The binder covers a surface of an SCP domain-containing protein that is built around a β-strand, with helices and loops on its flanks. All structures and binding changes described here are computed predictions, and none has been measured at the bench.

The target sequence is: MNSSRIWFAIILTTLYFIPDIARSEKVPEIPAKMSDVEKLLIDKTNQYRKSNKLNLLSSDSKLNQAAGNHAAVMIQTNNFSHQAGNTNPSDRVEQAGYRWYFVAENIAWRIGDNQMTDDQLAEAILQQWINSPSHNQNLLAKLANQCGVSITYDGNSGRTYIVMLYARPRN

The starting design, a 69-residue minibinder, is: MKKKIEKLIKKAKKDGMELIIEYKGKYYVYDFEKEEFIESNSKTVQSSAVYYPDEDKPQIKTIYFLIKD

Predicted structure:
Amino acid sequence: MNSSRIWFAIILTTLYFIPDIARSEKVPEIPAKMSDVEKLLIDKTNQYRKSNKLNLLSSDSKLNQAAGNHAAVMIQTNNFSHQAGNTNPSDRVEQAGYRWYFVAENIAWRIGDNQMTDDQLAEAILQQWINSPSHNQNLLAKLANQCGVSITYDGNSGRTYIVMLYARPRN
Amino acid sequence: MKKKIEKLIKKAKKDGMELIIEYKGKYYVYDFEKEEFIESNSKTVQSSAVYYPDEDKPQIKTIYFLIKD
Repeated sequence: MNSSRIWFAIILTTLYFIPDIARSEKVPEIPAKMSDVEKLLIDKTNQYRKSNKLNLLSSDSKLNQAAGNHAAVMIQTNNFSHQAGNTNPSDRVEQAGYRWYFVAENIAWRIGDNQMTDDQLAEAILQQWINSPSHNQNLLAKLANQCGVSITYDGNSGRTYIVMLYARPRN
Repeated sequence: MKKKIEKLIKKAKKDGMELIIEYKGKYYVYDFEKEEFIESNSKTVQSSAVYYPDEDKPQIKTIYFLIKD
């Protein structure tokens, strides 16, 4: 009996013992479609990048998932930090399946925006980052060609949390 | 709590970071020249980070710490 046939039998036997009773745990939620305000922030960011003679960023579903997951962690832990949940931005994009070469992250929370339109809110977010040198540096990151975004309202705190990722994949 | 805040101040000074504390719904920014917290009226808090392929450490700009009641 050659070794290849034995290997196949072992593999099949191992798979056969996967338990039926893994409970009806739900498959990880499919990433939600982007909201209108999230799409507007990407578009305004790209208008700003174009006016600075930079390439446009394409949104990426893995980066959107990483951004949304981080917003959720910051809300759940009440920890506003790039390291909430004991992960860095690079860890989070990697965990979402994004093989990164470059990652930058801008985060914020805001209050008092309940009467803003989506366009006004996206503009306000962009302008606060433009007016901050370190955030503006990320908006204008020359290495980035993709982005991900989450704009999430937390009714408990009354805060809107914003996470935006600027990235380049490793080929 | 005092010792924890002192550790955060030292970390923020060492790493060139802002230090923001929230307490009872109010926000305080540490002024390193005055060595005191100054109440902020800001309706927003923000931070940025960047990772390059050859760097193991992020460039993080802000420590934010919530003091619970």

Each round makes a mutation in the reference, meaning the best design so far, and compares the result with it. The starting design is the first reference.

In round 1, Y27L is predicted to strengthen binding greatly. The starting design cannot be placed reliably on the target, whereas the mutant docks with L27, in the binder's second strand, against target W109. A compact aliphatic side chain may fit beside the indole ring better than a bulky tyrosine, although there is no dependable earlier structure to compare. The mutant becomes the reference.

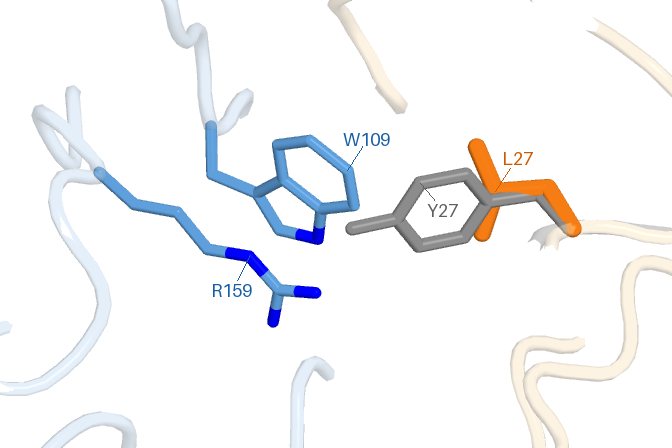
Y27L is shown with the old side chain in gray, the new one in orange, and target W109 and R159 in blue. In every panel, a dashed line is a polar contact in that particular model; the text counts only contacts that most of the models share.

Round 2, Y52P, leaves predicted binding essentially unchanged. The binder's loop tyrosine rests on target F102 and L143. Proline only grazes F102, but the neighbouring binder residue P53 takes up the contact with L143, which may offset the loss. The reference keeps Y52.

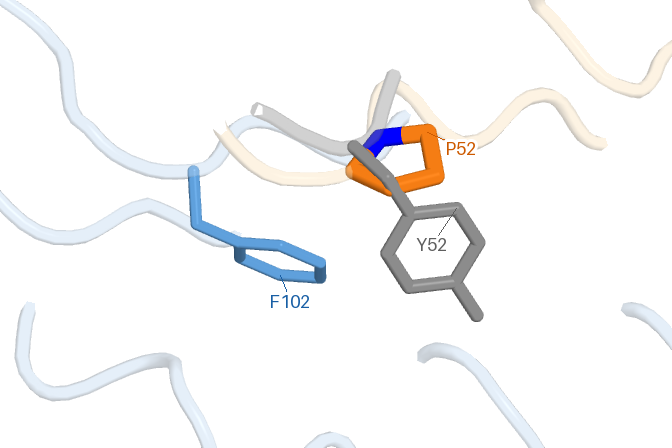
Y52P is shown near target F102, with the old binder overlaid on the new pose.

Q46V, in round 3, is predicted to weaken binding sharply. Q46, in the binder's fourth strand, lies against target A108, Q128 and H135 and hydrogen-bonds to Q128 and W129. Valine touches the same residues, but its side chain cannot form hydrogen bonds. Their loss is the likely cost, and a new bond from the backbone of binder S47 to target H82 does not make up for it. Q46 stays.

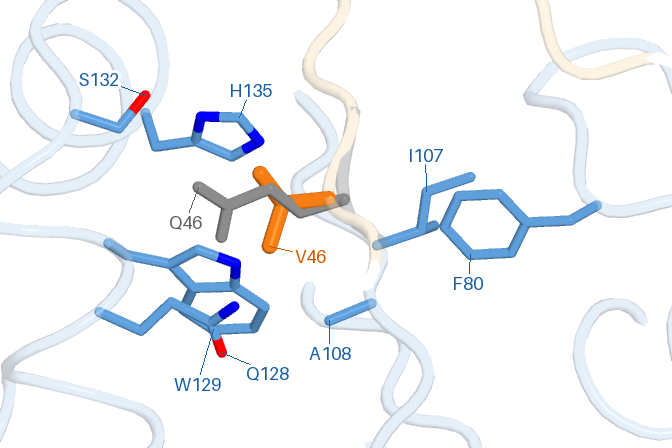
Q46V is shown among target residues including A108, Q128, W129 and H135.

In round 4, P53I weakens predicted binding. The binder's loop proline contacts target Y101, while isoleucine also reaches W100 and R170 and forms a main-chain hydrogen bond with Y101. These added contacts do not explain the decline, though the rigid proline ring may help hold the loop in shape. The mutation is dropped.

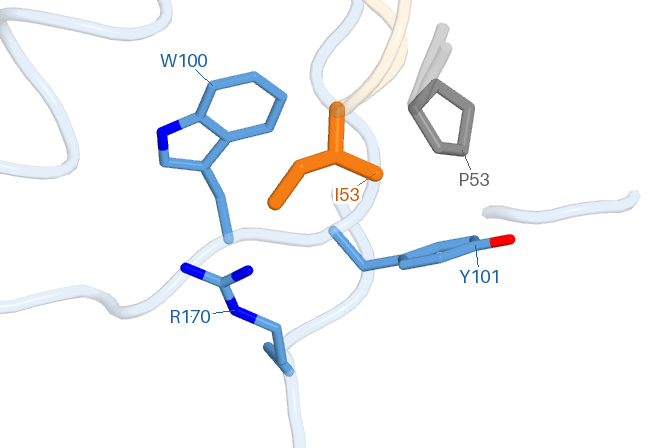
P53I is shown with target W100, Y101 and R170.

Round 5 makes V50I, which is expected to weaken binding. Valine, in the binder's fourth strand, sits on target F102 and A104. Isoleucine retains F102 but exchanges A104 for the helix residues Q137 and N138, and binder I60 gains a contact with target Q83. The extra carbon plausibly prevents a close fit against the target strand. V50 is retained.

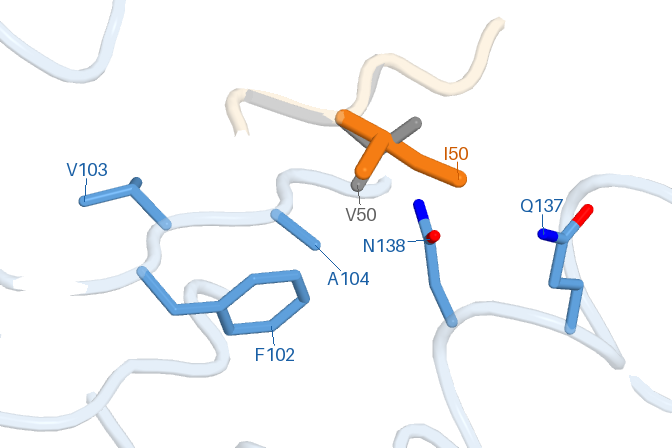
V50I is shown with target F102, V103, A104, Q137 and N138.

Q59K, in round 6, is predicted to strengthen binding. Neither side chain makes a lasting contact with the target from this binder loop, but the adjacent I60 now meets target Q83. That contact also appeared with V50I, so it is an incomplete explanation, and an indirect effect of charge or loop shape is possible. The reference becomes Y27L+Q59K.

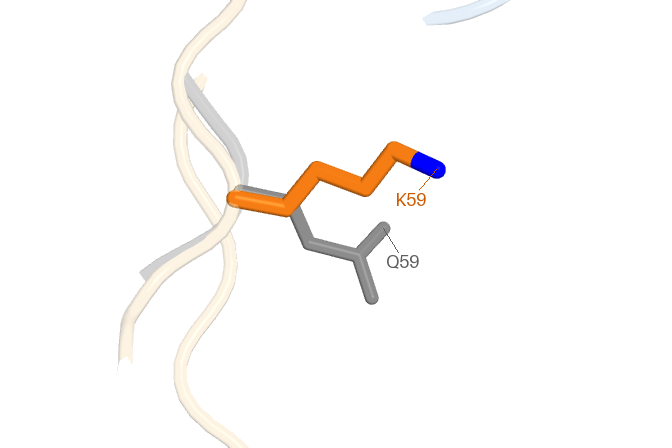
Q59K is shown with no target residue near enough to draw.

With A49N in round 7, predicted binding weakens greatly. A49, in the binder's fourth strand, touches target H82, while its backbone pairs with that of E105 and hydrogen-bonds to N138. Asparagine preserves all of this, although binder I60 loses target Q83. So small a change hardly accounts for the outcome, but a larger, polar side chain may be hard to accommodate here. Alanine stays.

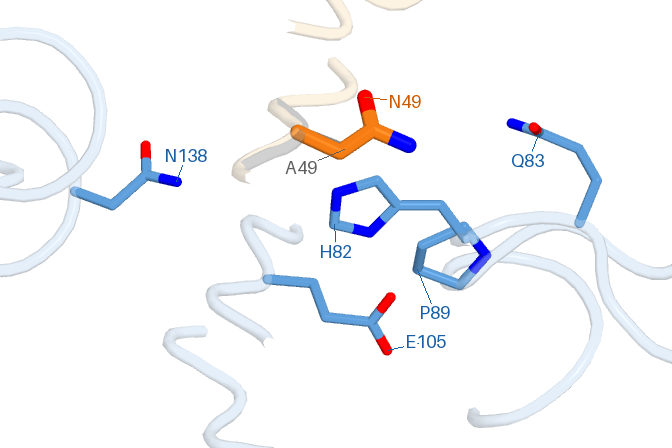
A49N is shown with target H82, Q83, P89, E105 and N138.

Round 8, E55G, has no appreciable effect on predicted binding. This binder loop position has no stable contact with the target before or after, which is consistent with its tolerating the loss of a side chain. Binder I60 parts from target H82 and Q83 at no evident cost. The reference is unchanged.

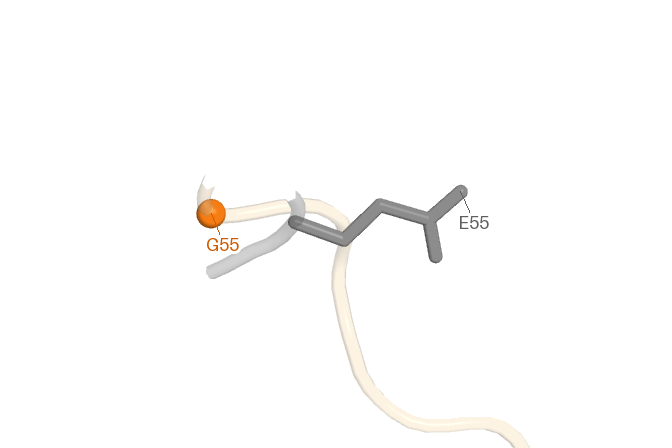
E55G is shown with the old binder overlaid on the new pose and no target residue within drawing range.

Round 9 applies Q46V to the current reference, and binding is again predicted to weaken sharply. As in round 3, the hydrogen bonds to target Q128 and W129 disappear while packing persists. This time the binder also shifts on the target, and its S48 backbone bonds to target H135. The repeated result suggests that the glutamine amide matters with or without Q59K, and Q46 remains.

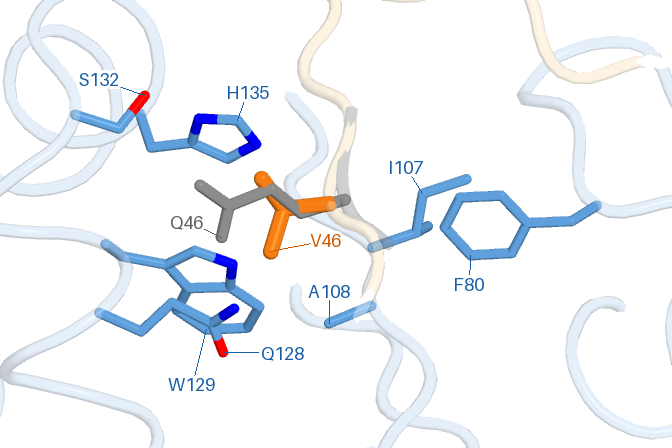
Q46V is shown with its target neighbours, including I107, A108, Q128, W129 and H135.

In round 10, Q46I is predicted to weaken binding by a wide margin. Isoleucine contacts target A108, Q128, W129 and H135 but, like valine, lacks glutamine's hydrogen bonds. New bonds from the binder's S48 backbone to target H135 and from binder Y64 to target W109 do not compensate. More hydrophobic bulk appears to be no substitute for the amide, and the mutation is discarded.

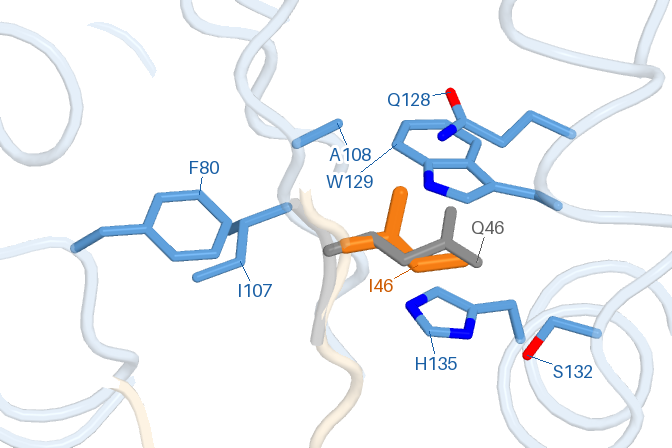
Q46I is shown among target residues including A108, Q128, W129 and H135.

L66Q, in round 11, weakens modelled binding. Leucine, in the binder's fifth strand, leans on target N78. Glutamine replaces that packing with a hydrogen bond, and binder I60 loses target Q83. The new bond may gain little because these amides could bond to water instead. The reference keeps L66.

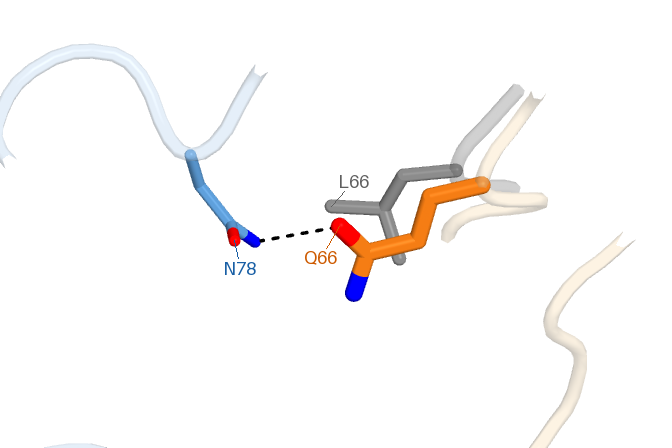
L66Q is shown beside target N78.

Round 12 introduces S47F, which is predicted to weaken binding severely. S47, in the binder's fourth strand, fits against target H82 and I107 and hydrogen-bonds to H82, while its backbone bonds to H135 and pairs with that of I107. With phenylalanine, no reliable bound arrangement emerges. The ring is probably too large for a site where the backbones approach so closely, and S47 is kept.

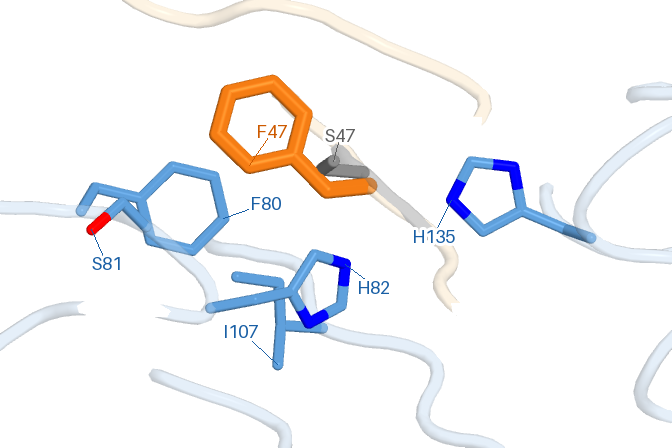
S47F is shown with target F80, S81, H82, I107 and H135.

Y51F, in round 13, leaves predicted binding about level. Phenylalanine preserves this binder strand residue's packing against target N88, P89 and W100 and its backbone pairing with V103. It gives up a hydrogen bond to N88 and adds a contact with S90, suggesting that the hydroxyl is dispensable while the ring remains. The reference retains Y51.

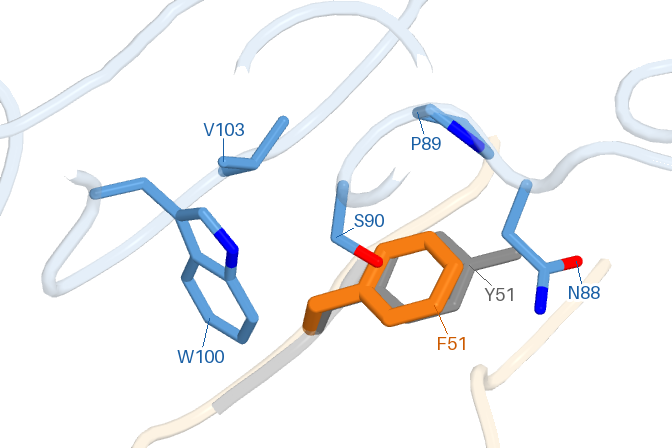
Y51F is shown with target N88, P89, S90, W100 and V103.

In round 14, K61S is predicted to strengthen binding. The binder's loop lysine lies against target S134, whereas serine only brushes S134 and H135. The backbone of binder S48 gains a hydrogen bond to target H135, while binder T44 and I60 lose their packing against target Q128 and Q83, respectively. A shorter side chain may let the binder settle against this helix, though the S48 bond is no guarantee, having also formed in rounds 9 and 10. K61S joins the reference.

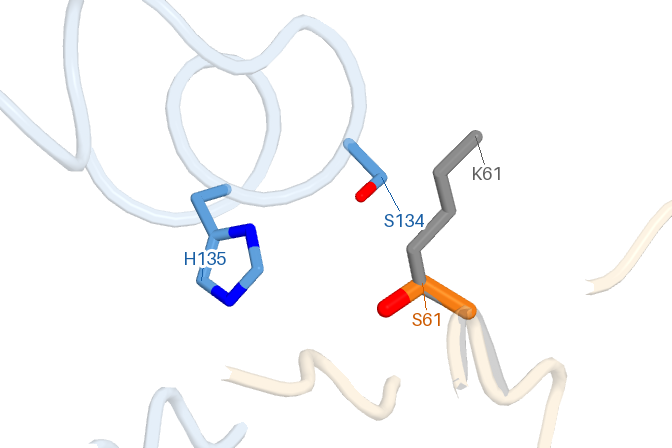
K61S is shown near target S134 and H135, with the old binder overlaid on the new pose.

Round 15, A49K, greatly weakens predicted binding. Lysine keeps alanine's contacts with target H82, E105 and N138, extends to P89 and hydrogen-bonds to N88, while binder I60 loses target H82. Taken with A49N, this suggests that larger polar side chains crowd the site even when they find new partners. A49 stays.

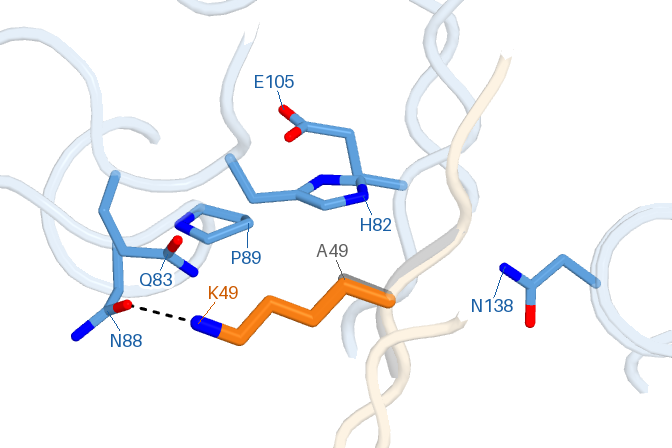
A49K is shown with target H82, Q83, N88, P89, E105 and N138.

With E22Q in round 16, computed binding is much the same. The salt bridge from the binder's first strand to target R159 becomes a neutral hydrogen bond. Binder Y64 also bonds to R159, and binder L66 loses target N78. The charge seems unnecessary when hydrogen bonds replace it, and the reference keeps E22.

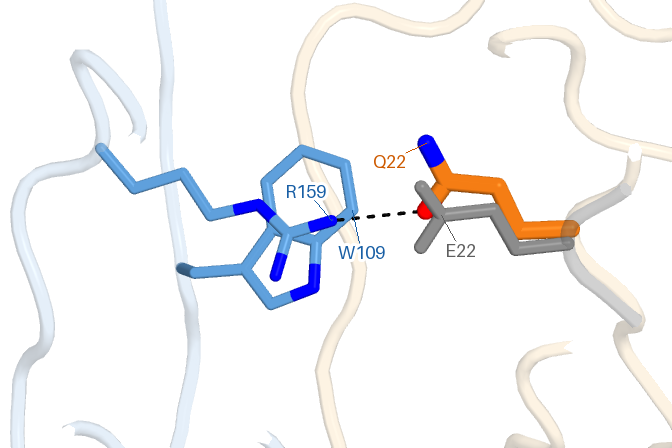
E22Q is shown with target W109 and R159.

K24A, in round 17, makes no real difference to predicted binding. Neither lysine nor alanine engages the target consistently from this binder loop, so shortening the side chain presumably takes nothing from the interface. The mutation is not carried forward.

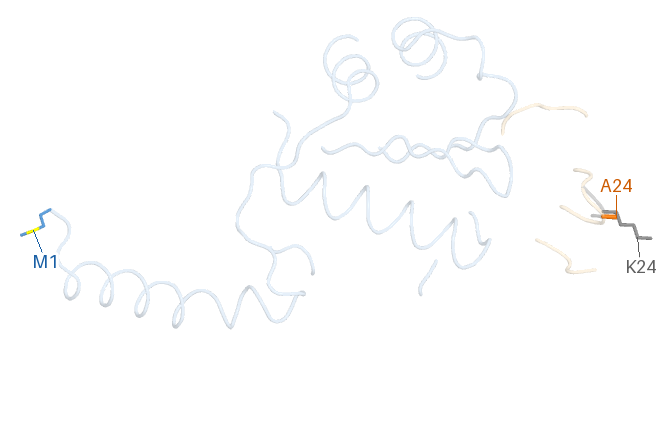
K24A is shown with target M1.

In round 18, K43I is predicted to weaken binding greatly. K43, in the loop just before the binder's fourth strand, rests on target I111 and pairs with its backbone. The isoleucine variant has no dependable docking geometry, so the cause is uncertain. A β-branched side chain may distort the entry to the strand, or the lost charge may matter. K43 is retained.

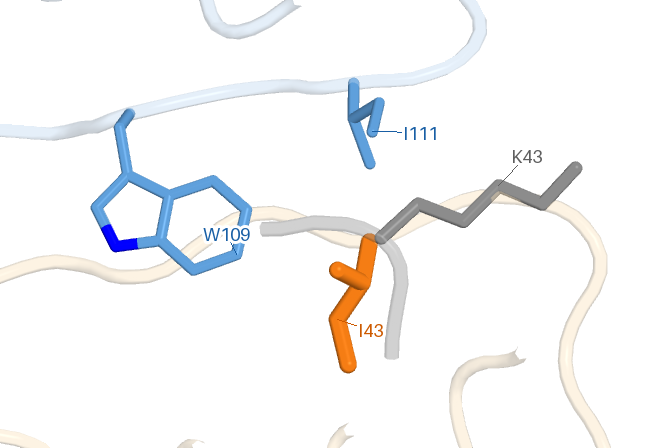
K43I is shown with target W109 and I111.

The best design overall is Y27L+Q59K+K61S, which has a well-defined modelled interface and is predicted to bind far more strongly than the start. Its sequence is: MKKKIEKLIKKAKKDGMELIIEYKGKLYVYDFEKEEFIESNSKTVQSSAVYYPDEDKPKISTIYFLIKD

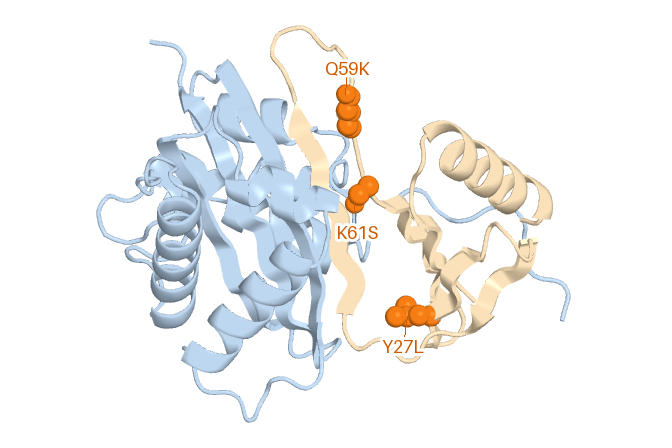
The whole final complex is shown with the target in pale blue, the binder in pale orange and the side chains that differ from the start as orange spheres.

Against this target, the predictions favour a binder strand that pairs with the target's own, with the backbones of binder K43, V45, S47, A49 and Y51 bonded to target I111, W109, I107, E105 and V103, respectively. Along this binder segment they favour lysine over isoleucine at 43, a glutamine at 46 that bonds to target Q128 and W129, and small residues at 47 and 49 beside target H82. Valine suits binder position 50, over target F102 and A104, and either tyrosine or phenylalanine serves at 51.

Around the strand, the predictions favour binder leucines at 27, against target W109, and at 66, against target N78, with glutamate or glutamine at 22 facing target R159. In the binder's loops they prefer proline at 53, lysine at 59 and serine at 61, for reasons the contacts leave unclear. The changes to avoid are aliphatic residues at 46, added bulk at 47, 49 or 50, tyrosine at 27, isoleucine at 43 or 53, and glutamine at 66, even where the replacement reaches more of the target.